# Fitting a minibinder to nematode ATP synthase subunit s

A tryptophan sits on a loop of nematode mitochondrial ATP synthase subunit s, next to a row of strands bearing methionines and charged side chains. This surface was the target for a 63-residue minibinder. All the structures and binding effects described here were computed by a model, and none was measured at the bench.

Target sequence: MPMEVLTAHTQMRYVDHSFDNIRRFRRYRHFQHLQYDQRMIPERLLFLGPDLAAAHFLVHRGASVKFVGDDTWYKKDKNSRYNLPGTKIPGLYLEAIDASGTELMFEGFENLQSLNHLRMLRLADCPYIDDWALSRIGGMMDRLEMLDLSGCHRVSAKGK

Starting binder: PRRVISANPELVERMEKVARERGLNLYDPDLSAEELLQIYDRAKRELRAAGVPLVREIPVFVD

The predicted pose of the binder on its target:
């Protein structure tokens, strides 16, 4: 920031505008990073299968997941570690996802394909869920039994 | 305030009842995913036992 010889009001406005521009740039970069980071990786999908690939993607990003026939909710611990199988397991199916408060966005939904046993998707307070993401849910998760969109401020009233 | 959009008003009413029986509030933002799933499963079981038909549409929580 240049040193200003201007009045205090001018310096305050200049500094305020500079911080606003920095915050806008940081938000833009963060958003672009999320779009790239949430891309589906075909090799992982083939290696793990759709249910485990989705579980790894989601838990890595702070979500909790539950499998059919298992009472455990899998999530990261305090050390950012989680106990998910590392190889494809026949008969292992996601039953419920709680991704509340995560940065899951439209681009991430390609990681959630072919979840044919998924019953519940909770997306409470997800800042990046929008009407485009809802369109993917409707097209990909037709056997879903419950959806939570509370606090998803980018979702329009029409999309709900 | 939080609410539920559903084509099955009987399901929402039963979920509210089951939640109250368990000392829970269905619309509490701190309700756990496990609690919500159990409330839903119990409500569906009770309505099926009572012969109440349900349209194939899902409850959606919104605010």
């Amino acid at each position: 920031m240049p040193m200003e010889v201007l009045t205090a009001h001018t310096q305050m406005r200049y500094v305020d505008h500079s911080f606003d521009n920095i915050r806008r740039f940081r938000r833009y970069r963060h958003f672009q990073h999320l779009q790239y980071d949430q891309r589906m990786i075909p090799e992982r999908l083939l290696f793990l299968g759709p249910d485990l690939a989705a579980a790894h993607f989601l838990v890595h990003r702070g979500a909790s997941v539950k499998f059919v026939g298992d009472d455990t909710w899998y999530k990261k611990d305090k050390n950012s570690r989680y106990n998910l199988p590392g190889t494809k397991i026949p008969g292992l199916y996601l039953e419920a996802i709680d991704a509340s408060g995560t940065e899951l966005m439209f681009e991430g939904f390609e990681n959630l394909q072919s979840l044919n046993h998924l019953r519940m998707l909770r997306l409470a307070d997800c800042p990046y869920i929008d009407d485009w993401a809802l369109s993917r849910i409707g097209g990909m998760m037709d056997r879903l039994e419950m959806l939570d969109l509370s606090g998803c401020h980018r979702v329009s009233a029409k999309g709900k | 305030p939080r609410r539920v959009i559903s084509a099955n008003p009987e399901l929402v009413e039963r979920m509210e009842k089951v939640a109250r029986e368990r000392g829970l509030n269905l619309y509490d933002p701190d309700l756990s995913a496990e609690e919500l799933l159990q409330i839903y499963d119990r409500a569906k079981r009770e309505l099926r036992a009572a012969g109440v038909p349900l349209v194939r549409e899902i409850p959606v929580f919104v605010d």

Residues numbered up to 63 below belong to the binder, and all higher numbers to the target. The binder's second helix lay across target W73, M120 and M146, while its second strand paired with the target backbone from L147 to S150. Each variant was made from, and compared with, the best design so far, called the baseline.

## The second helix, its loop and the paired strand

The first variant combined L36I and F61Q. Helix residue L36 had rested on target M146, while strand residue F61 had packed against M146 and D148 and made backbone hydrogen bonds to L147, L149 and S150. Predicted binding was much weaker. The model could not place the binder reliably, so no new contacts could be read. Losing nonpolar cover over M146 was one possible cause.

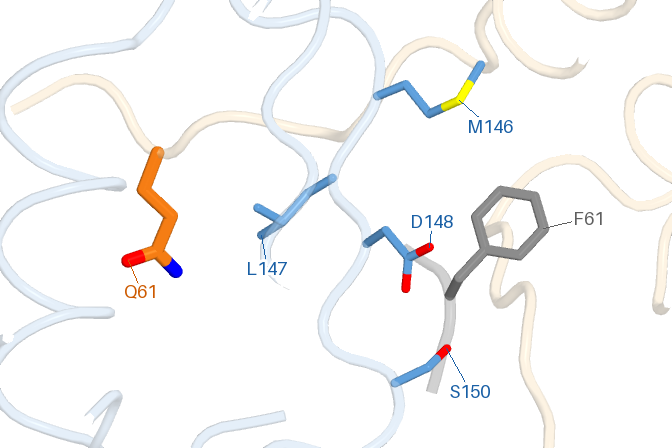
F61Q overlaid on the earlier design's pose near target M146, L147, D148 and S150, with the old side chain gray, the new one orange and the target blue. The close-ups each come from a single predicted structure, whose polar contacts are dashed; the text follows the consensus of the predictions, so the two can differ.

F61Q was next paired with D41E, which lengthened a helix aspartate that had formed a salt bridge with target R119. Predicted binding was again sharply reduced, and the binder's position was uncertain. The shared glutamine became the natural suspect, although it was never tested alone.

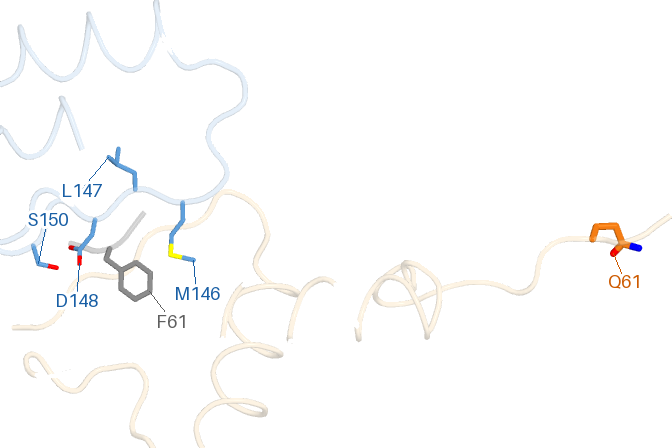
F61Q superimposed on the earlier design's pose beside target M146, L147, D148 and S150.

M15I altered a first-helix residue that only grazed M146, and L31F altered a loop residue whose backbone bonded to R122. Predicted binding was far weaker. F31 kept that bond, I15 made no lasting contact, and binder Y40 lost its hydrogen bond to E145. Such modest changes did not explain so large a drop.

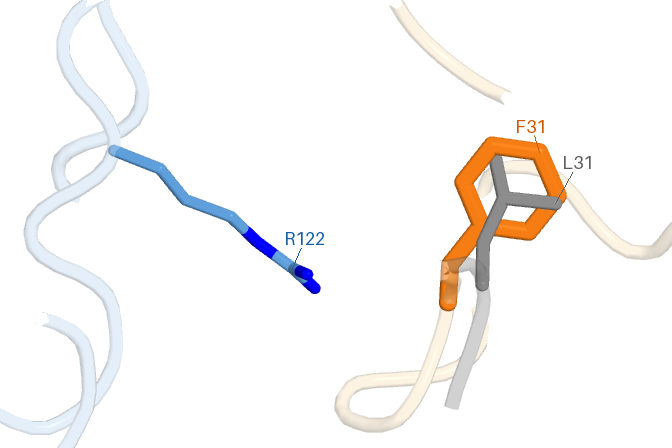
L31F beside target R122.

P29H replaced a loop proline at the fringe of R122, and A33G removed a helix methyl group that had packed against W73 and D98. Predicted binding was greatly reduced. H29 bonded to R122 through its backbone and touched S150, while G33 traded its packing for a backbone bond to D98. Glycine may have both left a gap and loosened the helix.

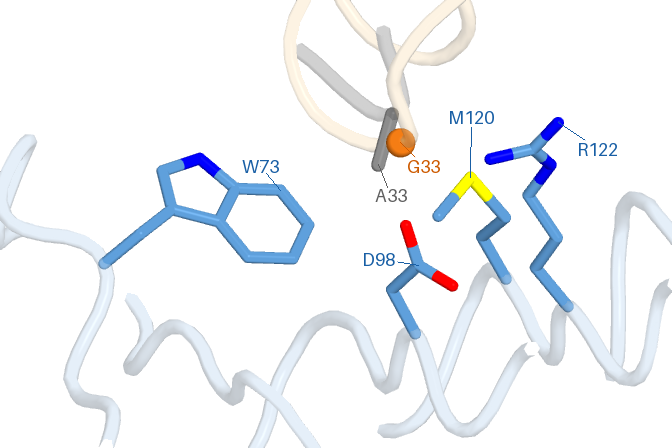
A33G among target W73, D98, M120 and R122.

L31Y revisited the loop position bonded to R122, together with V60L, where the strand valine had lain against L147 and L149. This variant had much weaker predicted binding. No trustworthy arrangement of the complex emerged, leaving it unclear whether either larger side chain had crowded the interface.

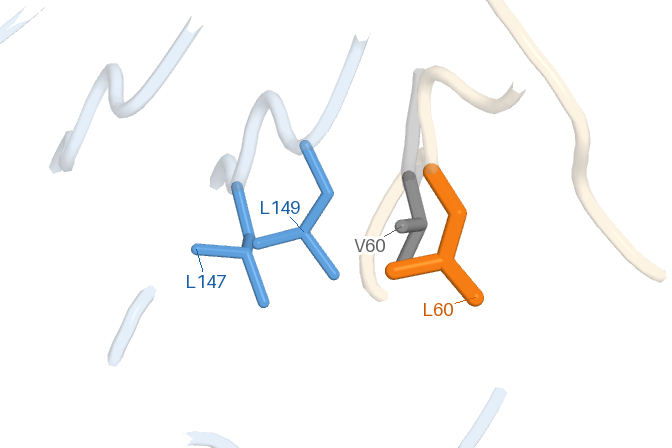
V60L next to target L147 and L149.

A33M enlarged the alanine facing W73 and D98, and P59G replaced a strand proline whose backbone bonded to L147. Predicted binding was reduced. M33 reached M120 and R122 as well, and G59 added a backbone bond to E145, but binder E34 no longer packed on W73. The methionine may have shifted the helix, or glycine's flexibility may have offset its new bond.

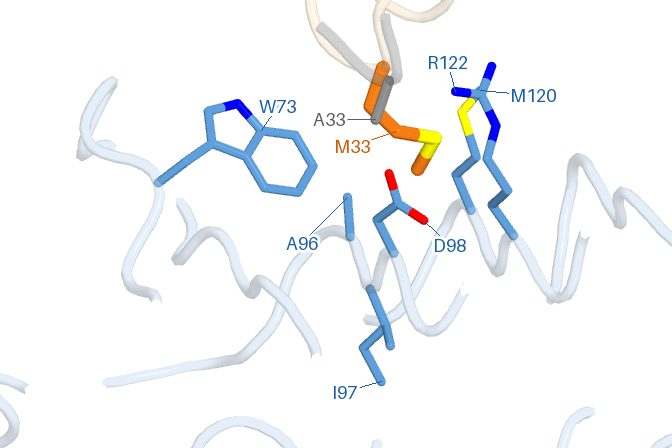
A33M with target W73, D98, M120 and R122.

L31F returned at the R122 contact alongside Y40Q. The helix tyrosine had hydrogen-bonded to E145 and packed against both E145 and M146. Predicted binding was far weaker. F31 retained its backbone bond, and Q40 touched the same neighbors as the tyrosine but bonded to the E145 backbone. An amide may cover methionine less well than a ring, though L31F had also appeared in an earlier loss.

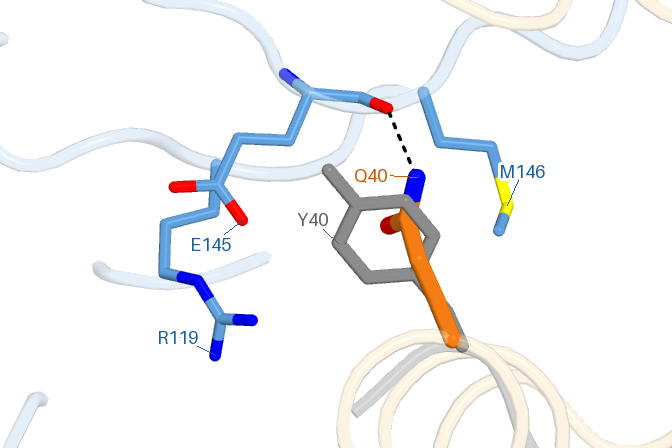
Y40Q near target R119, E145 and M146.

## The strand edge and the charged rim

P59V and V60T changed adjacent strand residues, the proline bonded to L147 and the valine touching L147 and L149. Predicted binding was improved, and this variant became the baseline. V59 made backbone bonds to both E145 and L147, while T60 packed only on L147. Unlike proline, valine has a backbone NH to donate, and unlike glycine it favors a strand conformation. That combination probably helped, although the threonine's share could not be separated.

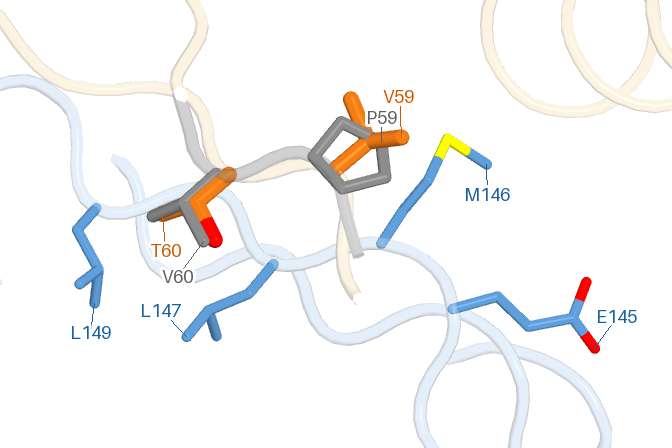
P59V and V60T along target E145, M146, L147 and L149.

D41W and V59W put tryptophans in place of the aspartate paired with R119 and the valine bonded to E145 and L147. Predicted binding was greatly reduced. W59 preserved the strand pairing and touched M146, whereas W41 lay against E95 without a salt bridge. The missing charge pair was a plausible cause, as was the added bulk.

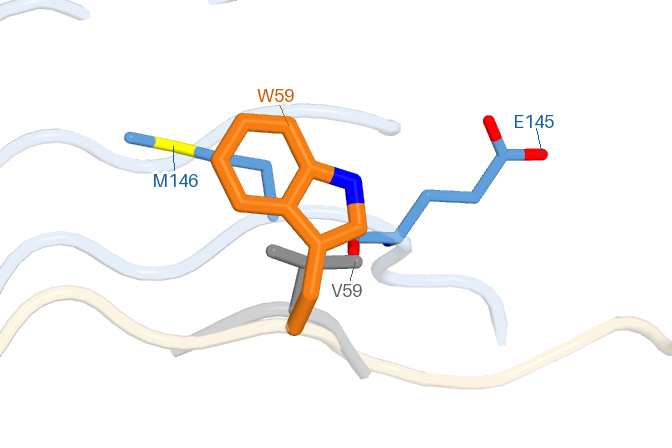
V59W beside target E145 and M146.

E34W replaced a helix glutamate that had packed on and hydrogen-bonded to W73, while D41Q neutralized the partner of R119. The result was much weaker predicted binding. W34 still packed on W73, and Q41 formed a hydrogen bond with E95. That neutral bond may have been a poor substitute for the salt bridge.

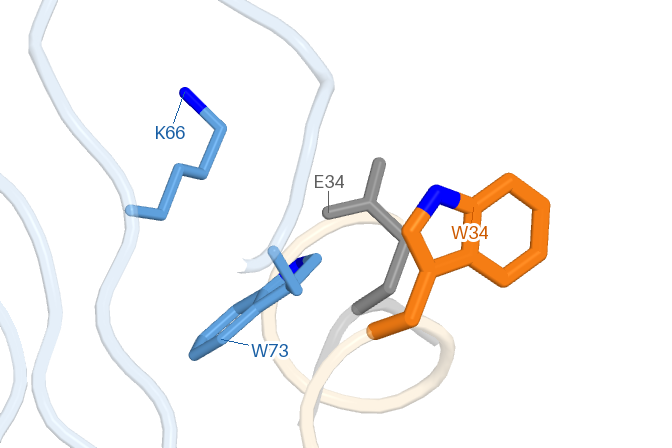
E34W near target K66 and W73.

R2K changed a loop arginine that lay near R122, paired with D148 and bonded to S150. It came with L37R, at a helix leucine resting against K66. Predicted binding was sharply reduced. K2 kept the salt bridge but lost the hydrogen bond, and R37 sat close to R119. Repulsion between these two arginines probably contributed.

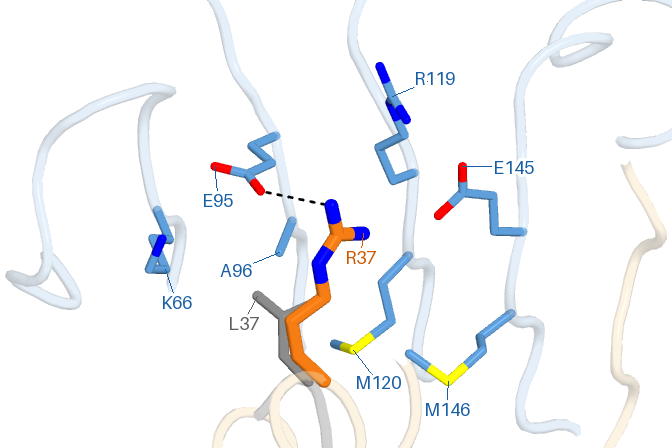
L37R among target K66, E95, R119 and M120.

V59P restored proline at the position bonded to E145 and L147, and V62I enlarged a strand valine touching K160. Predicted binding was far weaker. I62 still touched K160, but P59 bonded only to L147. The loss supported the inference that a backbone NH at position 59 mattered.

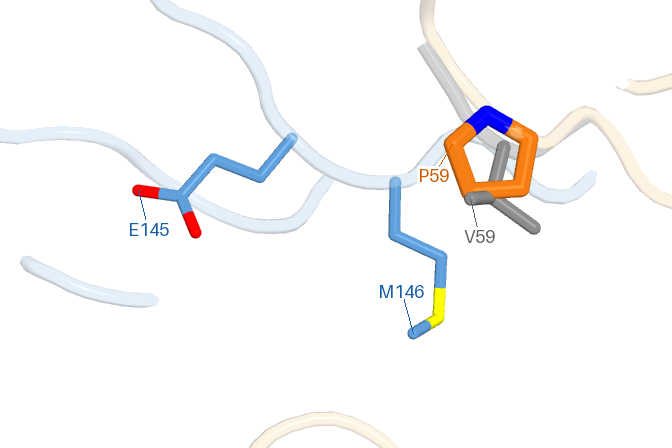
V59P opposite target E145 and M146.

## Side chains around W73 and M146

E34A removed the glutamate that bonded to and packed on W73, while I58V shortened a loop isoleucine lying against L144 and M146. Predicted binding was stronger, and both mutations entered the baseline. A34 still touched W73, so the hydrogen bond had been dispensable. V58 kept its neighbors and also reached L147, perhaps because the smaller side chain let the chain settle closer. Either mutation could have supplied the gain.

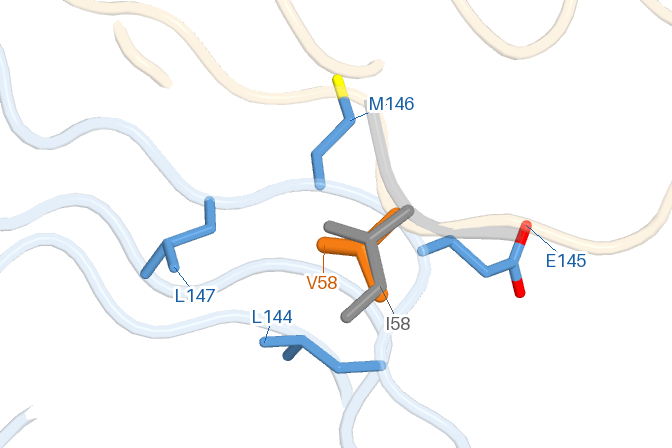
I58V against target L144, E145, M146 and L147.

A34L enlarged the alanine on W73, and F61I replaced the phenylalanine that now packed on D148 and bonded through its backbone to L147, L149 and S150. Predicted binding was essentially unchanged, so the baseline was kept. Both new residues preserved these contacts. An aromatic ring thus seemed unnecessary at position 61 when a nonpolar, strand-favoring side chain took its place.

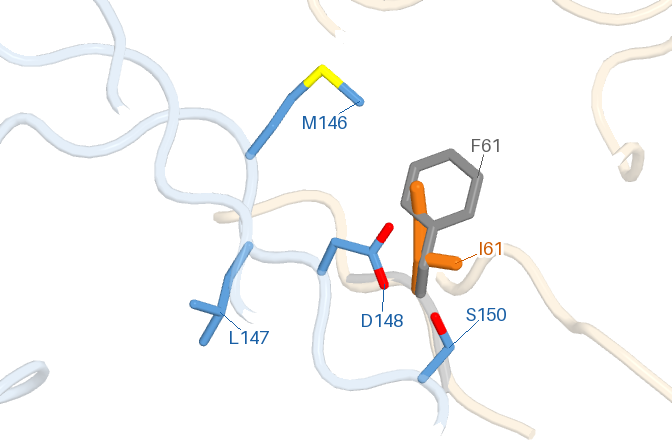
F61I beside target M146, L147, D148 and S150.

L37F enlarged the leucine against K66, and V59N made the valine paired with E145 and L147 polar. Predicted binding was greatly reduced. F37 spread over K66, W73, E95, A96 and M120, but N59 had no persistent contact, and binder V58 left M146 and L147. This end of the strand had apparently come loose, whether because asparagine suits strands poorly or because the ring displaced the binder.

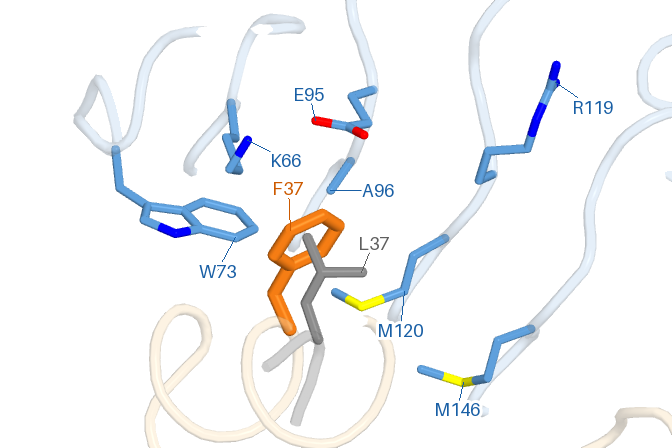
L37F surrounded by target K66, W73, E95, A96 and M120.

A33W replaced the alanine on W73 and D98, accompanied by V59M at the backbone link to E145 and L147. Predicted binding was weaker. M59 maintained the pairing and touched M146. W33 lay instead against M120, R122, M146 and D148, and binder L31 lost its bond to R122. The large ring may have rearranged the neighboring loop.

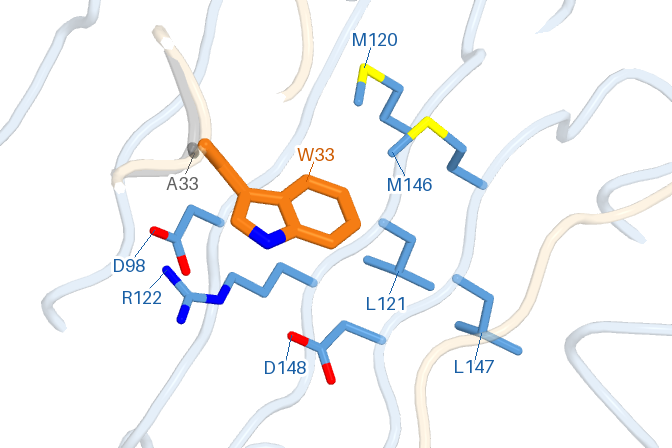
A33W among target D98, M120, R122, M146 and D148.

D41L made the salt-bridge partner of R119 nonpolar, while F61R charged the strand position that packed on D148. Predicted binding was much weaker. L41 scarcely reached R119. R61 formed a salt bridge with D148, but it also approached the positive R122 and lost the backbone bond to S150. The new charge pair apparently could not repay these costs.

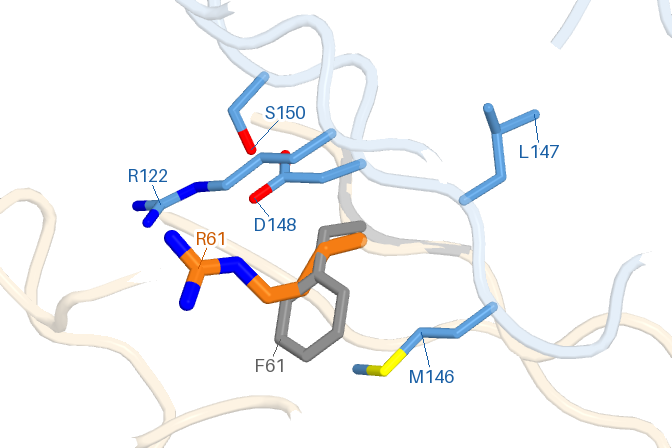
F61R near target R122, D148 and S150.

## What the surface asks of a binder

The best design carried E34A, I58V, P59V and V60T. It was modelled with a confident interface and much stronger predicted binding than the start.

Final binder: PRRVISANPELVERMEKVARERGLNLYDPDLSAAELLQIYDRAKRELRAAGVPLVREVVTFVD

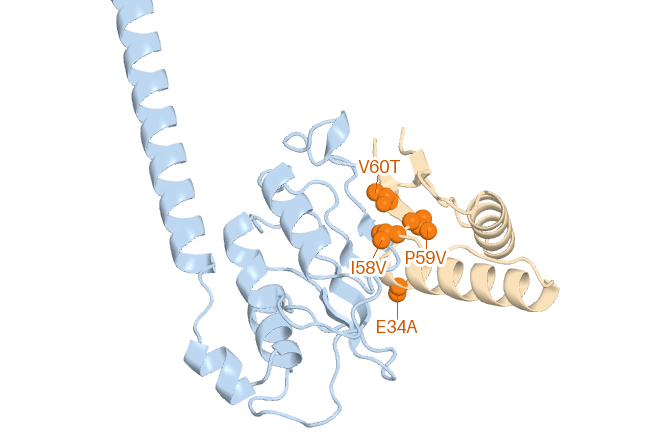
The final complex, with the target pale blue, the binder pale orange and the side chains that differ from the start as orange spheres.

The predictions favored a binder strand paired with the target backbone from E145 to S150. Position 59 did best with valine, which offers both a backbone NH and a preference for strands. Its neighbors in the best design were a valine at 58, against L144, M146 and L147, and a threonine at 60. Position 61 accepted phenylalanine or isoleucine, whereas variants with glutamine or arginine there fared poorly.

On the helix, the predictions favored alanine at 33 and alanine or leucine at 34 against W73, with L36 and Y40 covering M146 and L37 resting on K66. Binder D41 and K44 supplied opposite charges to target R119 and E145. Every variant that replaced D41, even with glutamate, had weaker predicted binding.

The changes to avoid were proline at 59, glycine or bulk at 33, aromatic rings at 31, and added positive charge near R119 or R122. Because mutations always came in pairs, these preferences remain inferences. Additional side-chain contacts often accompanied weaker predicted binding, while both gains came with compact side chains and an intact strand pairing.